The starting design is a 68-residue minibinder that lays two helices across the beta strands of its target, an HPF/RaiA family ribosome-associated protein from Thalassotalea euphylliae. All structures and binding outcomes here are computed, and none has been measured in the lab.

Target sequence: MKCFIHANNVQLTRGFRAQIANRIKSALCRVEAKVKFVVVSFQDINGLRGGKDKQCKLKIVVDGVSNVQIVDAQSTPQAAFGLALGRSKRALTERIKKPMRHYKKARSKVREDMTELTAEPA

Starting binder: HNAMKERALRFIRRLIRIVNRQIMDGFSLLEYLVKNGEKDTKGLYRIIDSLQEISEFLNNLKQKVKAQ

From helix 1, the binder's Phe27, Leu30 and Val34 cover a greasy patch around target Phe4, Phe37 and Val39, while its Glu31 and Lys35 make polar contacts nearby. Helix 2 also leans on target Phe4 and forms a salt bridge with target Lys2. Every substitution is made in the binder and judged against the reference, the best design so far.

Leu30 packs against target Phe4 and Phe37, and Gln52 hydrogen-bonds to the backbone of target Ile5. What is the binding outcome of Leu30Ala with Gln52Ile?

Result: a large predicted reduction. No reliable pose emerges. Alanine may leave a hollow over the two rings, and isoleucine cannot make the side-chain hydrogen bond, but their effects cannot be separated.

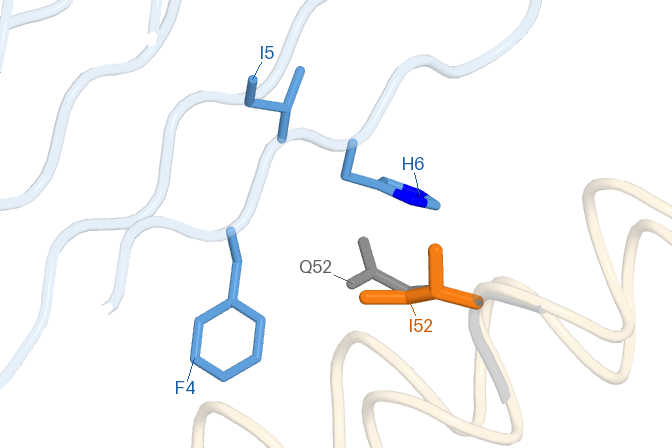
Gln52Ile, overlaid on the reference pose, near target Phe4, Ile5 and His6, with the old side chain gray, the new one orange and target residues blue. Only one of the repeated predictions is pictured each time, with dashes for its possible hydrogen bonds; the text goes by what most predictions agree on, which may be fewer bonds.

Tyr45, in helix 2, rests on target Phe4. Is Tyr45Leu a gain or a loss?

Result: seemingly a heavy loss in predicted binding. Leucine still touches Phe4, but the binder shifts. Its Asn20 gains contact with target Asn8, while Ile48 leaves target Phe4 and Asp49 loses its salt bridge. This position may help set how helix 2 sits.

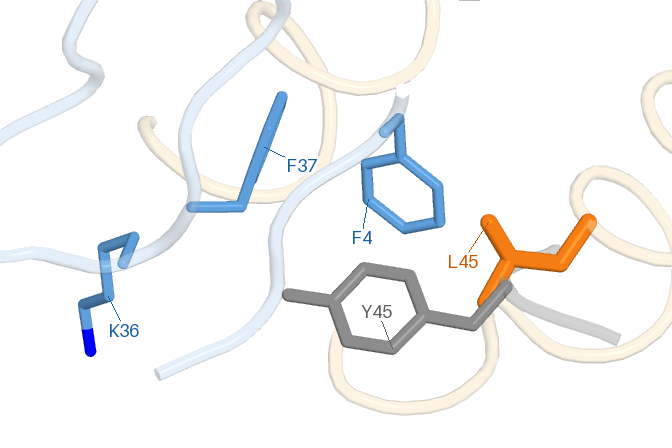
Tyr45Leu with target Phe4, Lys36 and Phe37.

Further along helix 2, Asn59 has no steady partner. With Asn59Gln, does the binder hold on any differently?

Result: yes, it is predicted to hold better. Glutamine hydrogen-bonds to the backbone of target Ala7 and Asn9, probably because one extra carbon brings its amide within reach. Binder Asn20 also bonds to target Asn8, though Ile23 and Lys35 lose some packing. This design becomes the reference.

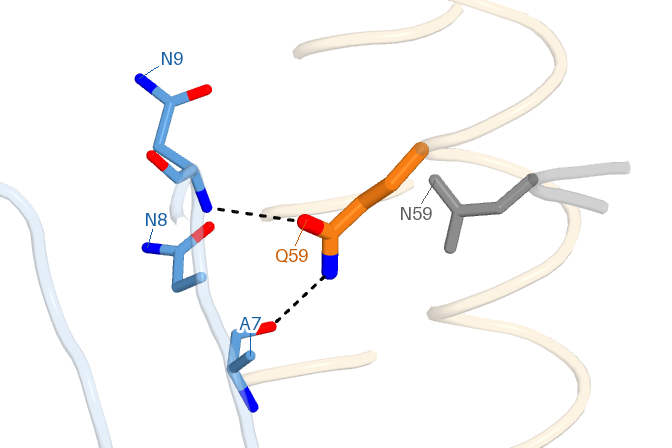
Asn59Gln with target Ala7, Asn8 and Asn9.

In helix 1, Ile23 now only grazes target His6, while Phe27 sits on target Phe4 and Val39. What comes of Ile23Val with Phe27Trp?

Result: a large reduction in predicted binding, with no dependable pose. Tryptophan may be too bulky for this patch, although the valine could contribute.

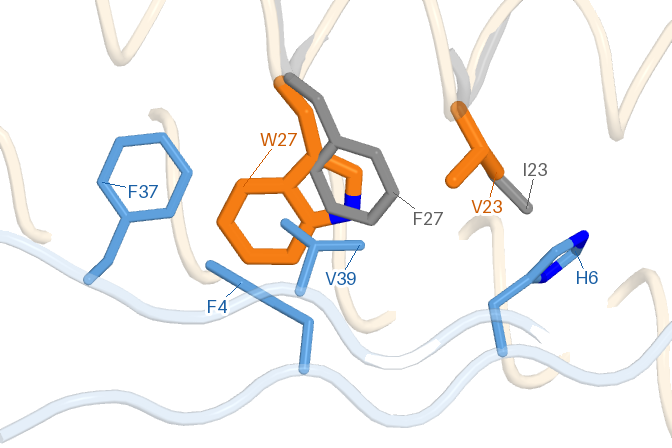
Phe27Trp and Ile23Val, overlaid on the reference pose, with target Phe4, His6, Phe37 and Val39.

Asp49 forms the salt bridge with target Lys2. Does Asp49Asn help or hurt?

Result: seemingly neither, by prediction. The uncharged asparagine only brushes target Lys2 and Phe4, so this bridge appears to add little. The reference stays.

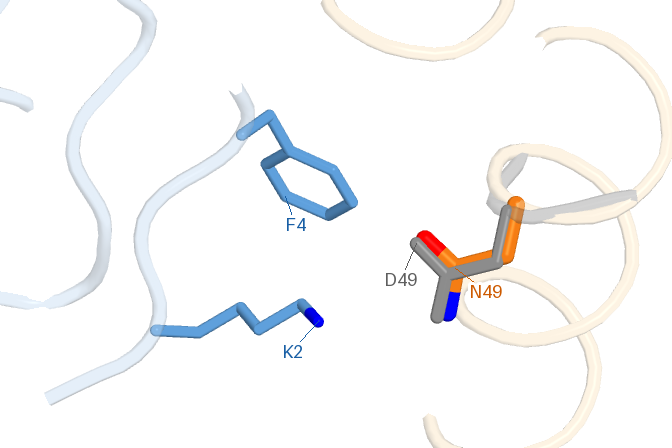
Asp49Asn with target Lys2 and Phe4.

Phe27 covers target Phe4 and Val39, and Gln52 bonds to the backbone of target Ile5. Do Phe27Tyr and Gln52Met change the binder's grip?

Result: yes, the predicted grip is far weaker, and the binder finds no convincing pose. Burying a tyrosine hydroxyl in a greasy patch could be costly, but methionine also gives up a hydrogen bond.

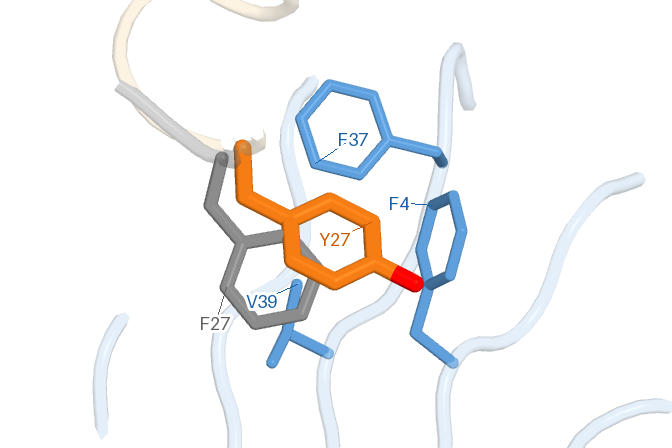
Phe27Tyr, overlaid on the reference pose, with target Phe4, Phe37 and Val39.

Met24, in helix 1, lies against target His6, and Asp49 pairs with target Lys2. What is the outcome of Met24Phe with Asp49Glu?

Result: a predicted improvement. Phenylalanine contacts both His6 and Ser41 on the target, glutamate keeps the bridge, and binder Asn20 adds a hydrogen bond to His6. A broad ring may cover the strands better, though either substitution could be responsible. Both enter the reference.

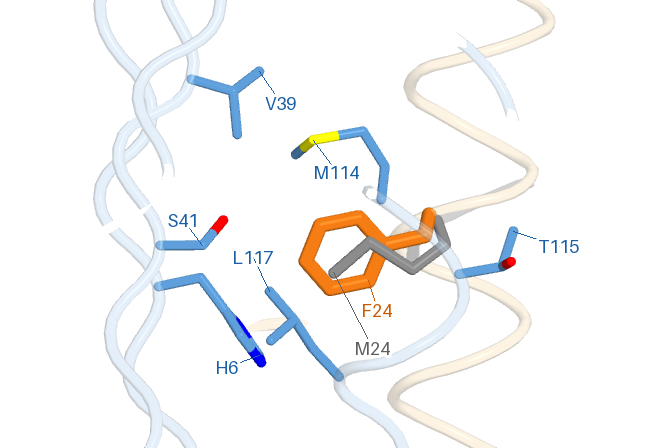
Met24Phe, with the previous binder overlaid on the new pose, beside target His6, Val39, Ser41, Met114, Thr115 and Leu117.

Phe27 still packs against target Phe4 and Val39, and Glu49 now bridges to target Lys2. Is Phe27Leu with Glu49Asp a gain or a loss?

Result: seemingly a loss in predicted binding. Both residues keep their partners. Binder Gln52 picks up target Phe4, and Asn20 loses its bond to target Asn8. The contacts offer no clear explanation.

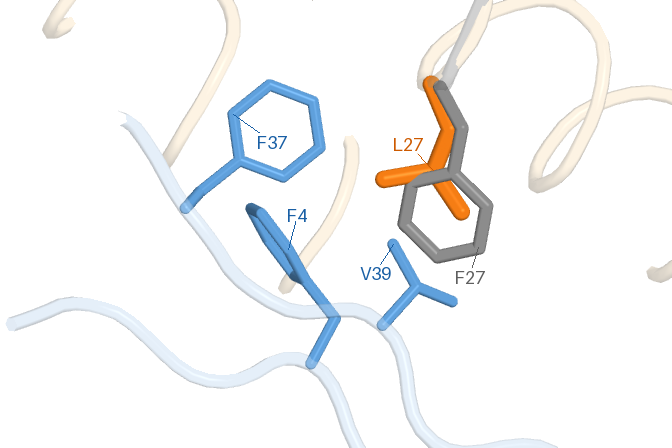
Phe27Leu with target Phe4, Phe37 and Val39.

Tyr45 lies against target Lys2 and Phe4, and Gln52 retains its bond to the backbone of target Ile5. Do Tyr45Glu and Gln52Ile alter the hold?

Result: yes, the modelled hold is better. Glu45 keeps both partners, Ile52 and Glu49 settle against target Phe4, and binder Glu56 forms a salt bridge with target Arg17. Extra packing around the ring and an acid near the lysine plausibly help, though neither substitution is tested alone. Both join the reference. Ile52 is evidently acceptable here, which casts suspicion on Leu30Ala in the earlier pairing.

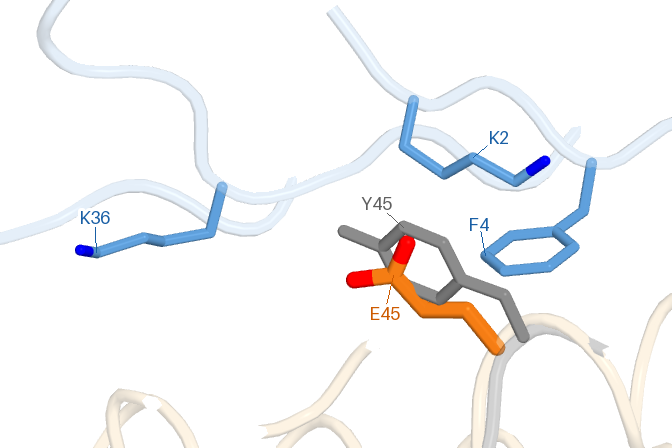
Tyr45Glu with target Lys2, Phe4 and Lys36.

Phe27 remains on target Phe4 and Val39. What does Phe27Leu do by itself?

Result: no meaningful shift in predicted binding, so Phe27 stays. Leucine reaches the same partners, suggesting that a nonpolar side chain suffices without a ring. The earlier loss may therefore owe more to Glu49Asp, although the reference has since changed.

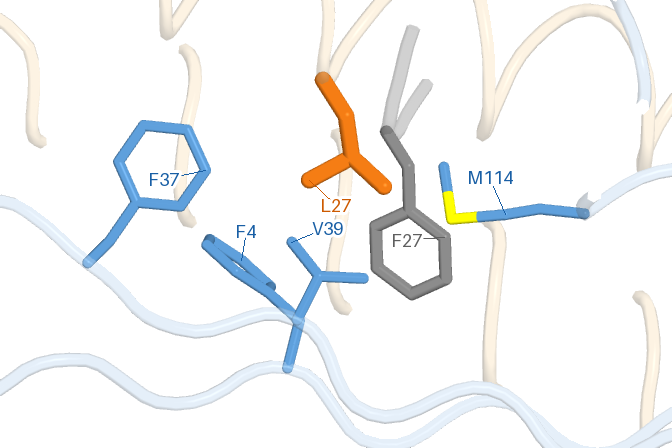
Phe27Leu with target Phe4, Phe37, Val39 and Met114.

Glu31, in helix 1, has four target partners: it packs against Phe37 and Val61, forms a salt bridge with Lys59 and hydrogen-bonds to Asn67. Is Glu31Phe a gain or a loss?

Result: seemingly a steep loss in predicted binding. The ring touches target Val39, Lys59 and Val61, but both polar links vanish, and packing probably cannot replace them. Contact with target His6 also passes from binder Phe24 to Ile52.

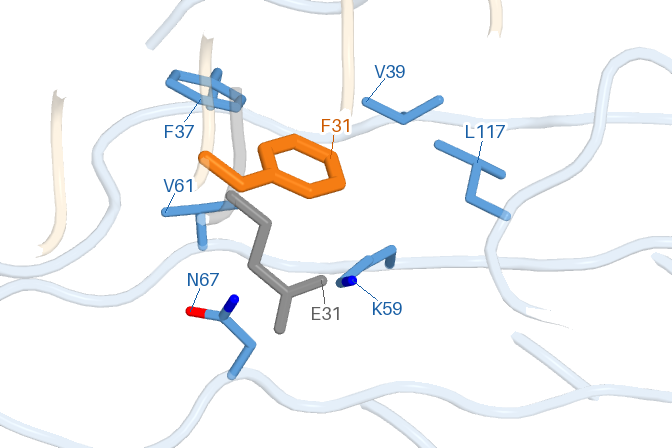
Glu31Phe with target Phe37, Val39, Lys59, Val61, Asn67 and Leu117.

Also in helix 1, Ile16 skims target Asn8, while Lys35 hydrogen-bonds to target Asn67 and the backbone of target Val62. Does the binder hold differently with Ile16Phe and Lys35His?

Result: yes, it is predicted to lose hold. Phe16 remains marginal, and His35 keeps only the Val62 bond. Binder Lys62 also loses a bond to target Asn9. Histidine may lack the reach to serve both partners, though its effect is not isolated.

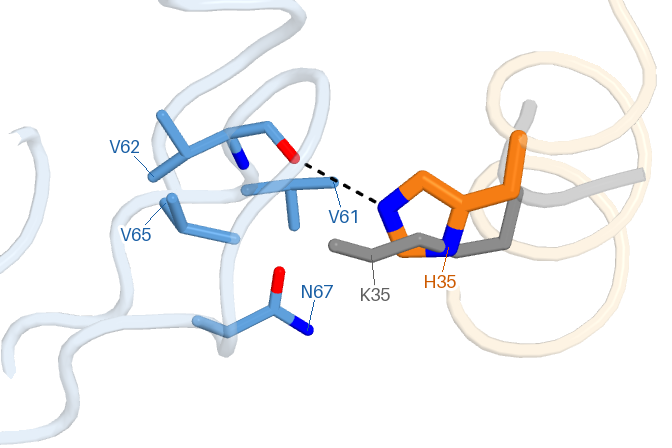
Lys35His with target Val61, Val62, Val65 and Asn67.

Ile23 rests on target His6, and Leu30 on target Phe4 and Phe37. What comes of Ile23Thr with Leu30Phe?

Result: no meaningful predicted shift, and neither is kept. Threonine hardly reaches His6, phenylalanine meets both rings, and binder Glu45 gains a salt bridge with target Lys2. The Ile23 contact looks dispensable, unless the two effects cancel.

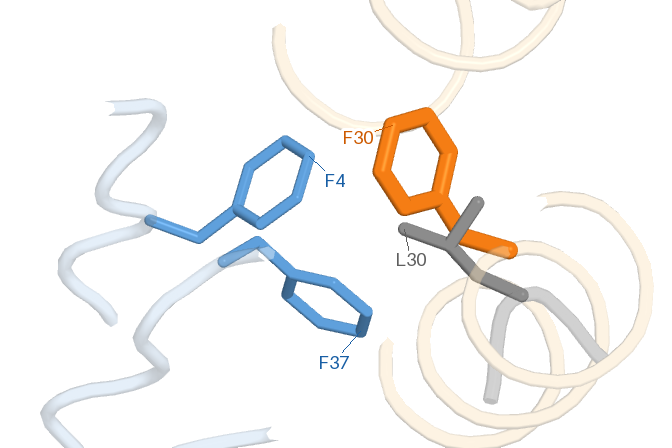
Leu30Phe, from the paired design, with target Phe4 and Phe37.

With Leu30 against those same two rings, is Leu30Phe alone a gain or a loss?

Result: the prediction is a wash, so Leu30 stays. Phenylalanine keeps both contacts and the Glu45 bridge reappears. Binder Arg13 and Phe24 touch target Glu120 and Leu117, respectively, to no evident benefit. This suggests that Ile23Thr was close to neutral too.

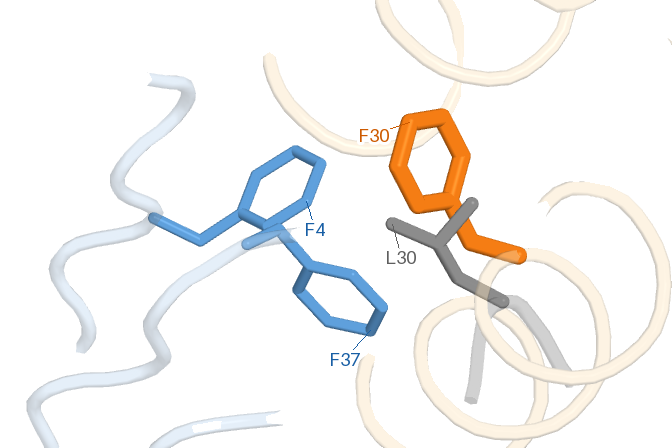
Leu30Phe alone with target Phe4 and Phe37.

Leu30 covers target Phe4 and Phe37, while Ser55, in helix 2, just brushes target His6. Do Leu30Met and Ser55Thr change the hold?

Result: not really; the predicted hold is as before, and the reference stands. Methionine covers both rings and threonine stays peripheral. Position 30 appears to accept several sizeable nonpolar side chains.

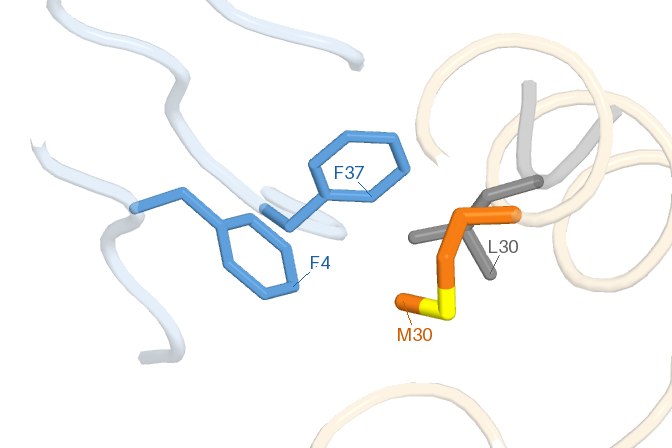
Leu30Met with target Phe4 and Phe37.

Glu31 makes polar links to target Lys59 and Asn67, and binder Gln59 bonds to the backbone of target Ala7 and Asn9. What is the outcome of Glu31Tyr with Gln59Val?

Result: a large predicted reduction. Tyrosine keeps only packing against target Val61, and valine has no steady contact. Losing polar anchors on both helices is the likely cause, though the share of each is unknown.

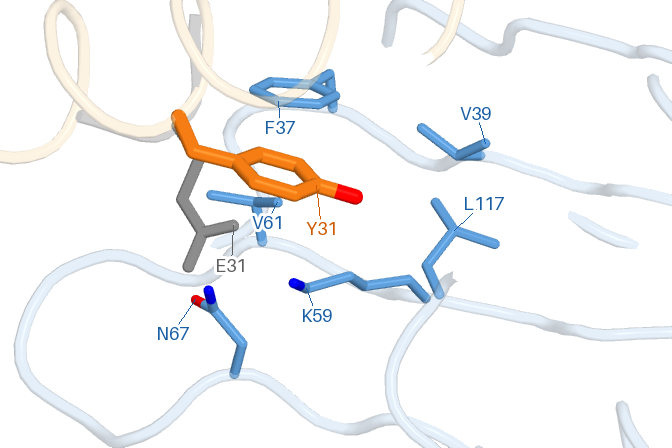
Glu31Tyr with target Phe37, Val39, Lys59, Val61, Asn67 and Leu117.

Next to Gln59 and its backbone bonds, binder Lys62 hydrogen-bonds to target Asn9. Is Gln59Leu with Lys62Asn a gain or a loss?

Result: seemingly a loss in predicted binding. Leucine only skims target Val10 and Gln11, and asparagine finds no lasting partner. This target loop probably suits side chains that are both long and polar.

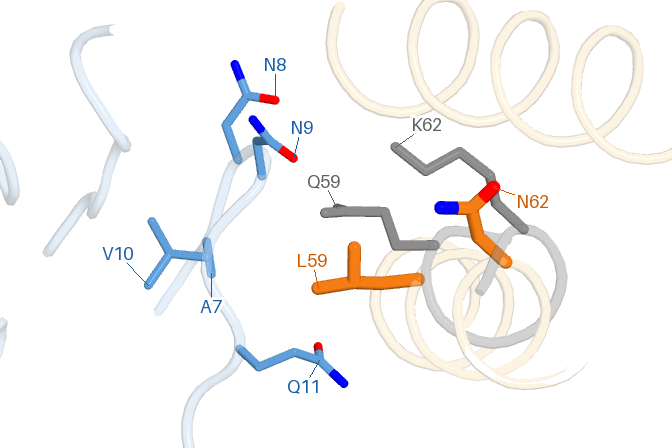
Gln59Leu and Lys62Asn with target Ala7, Asn8, Asn9, Val10 and Gln11.

The best design overall carries Met24Phe, Tyr45Glu, Asp49Glu, Gln52Ile and Asn59Gln. It is predicted to bind far better than the start, with a confidently modelled interface.

Final binder: HNAMKERALRFIRRLIRIVNRQIFDGFSLLEYLVKNGEKDTKGLERIIESLIEISEFLQNLKQKVKAQ

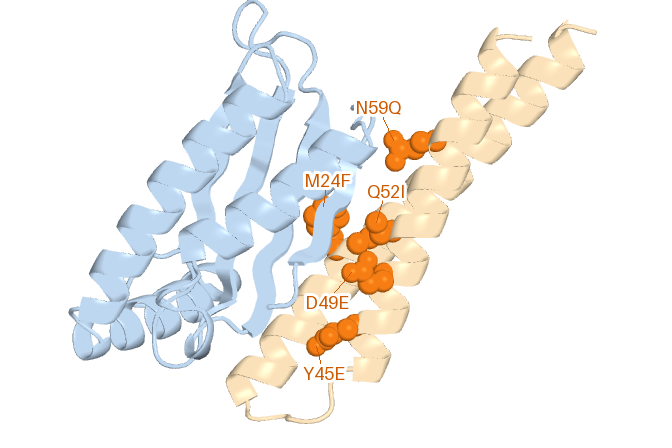
The final complex, with the target pale blue, the binder pale orange and side chains that differ from the start as orange spheres.

What does this target want from a binder? The predictions favor nonpolar cover for target Phe4, Phe37 and Val39: phenylalanine or leucine at binder position 27, and leucine, phenylalanine or methionine at 30, supported by Val34, Ile48 and Ile52. Phe24 over target His6 and glutamates at 45 and 49 near target Lys2 belong to the favored design, though each arrived in a pair. Around that core, the predictions favor long polar side chains: Glu31 for target Lys59 and Asn67, Lys35 for target Val62 and Asn67, and Gln59 and Lys62 for the stretch from target Ala7 to Asn9.

They argue against phenylalanine at 31 and, in the starting design, leucine at 45. On the weaker evidence of paired substitutions, they also disfavor alanine at 30, tryptophan or tyrosine at 27, tyrosine at 31, histidine at 35, and nonpolar side chains at 59.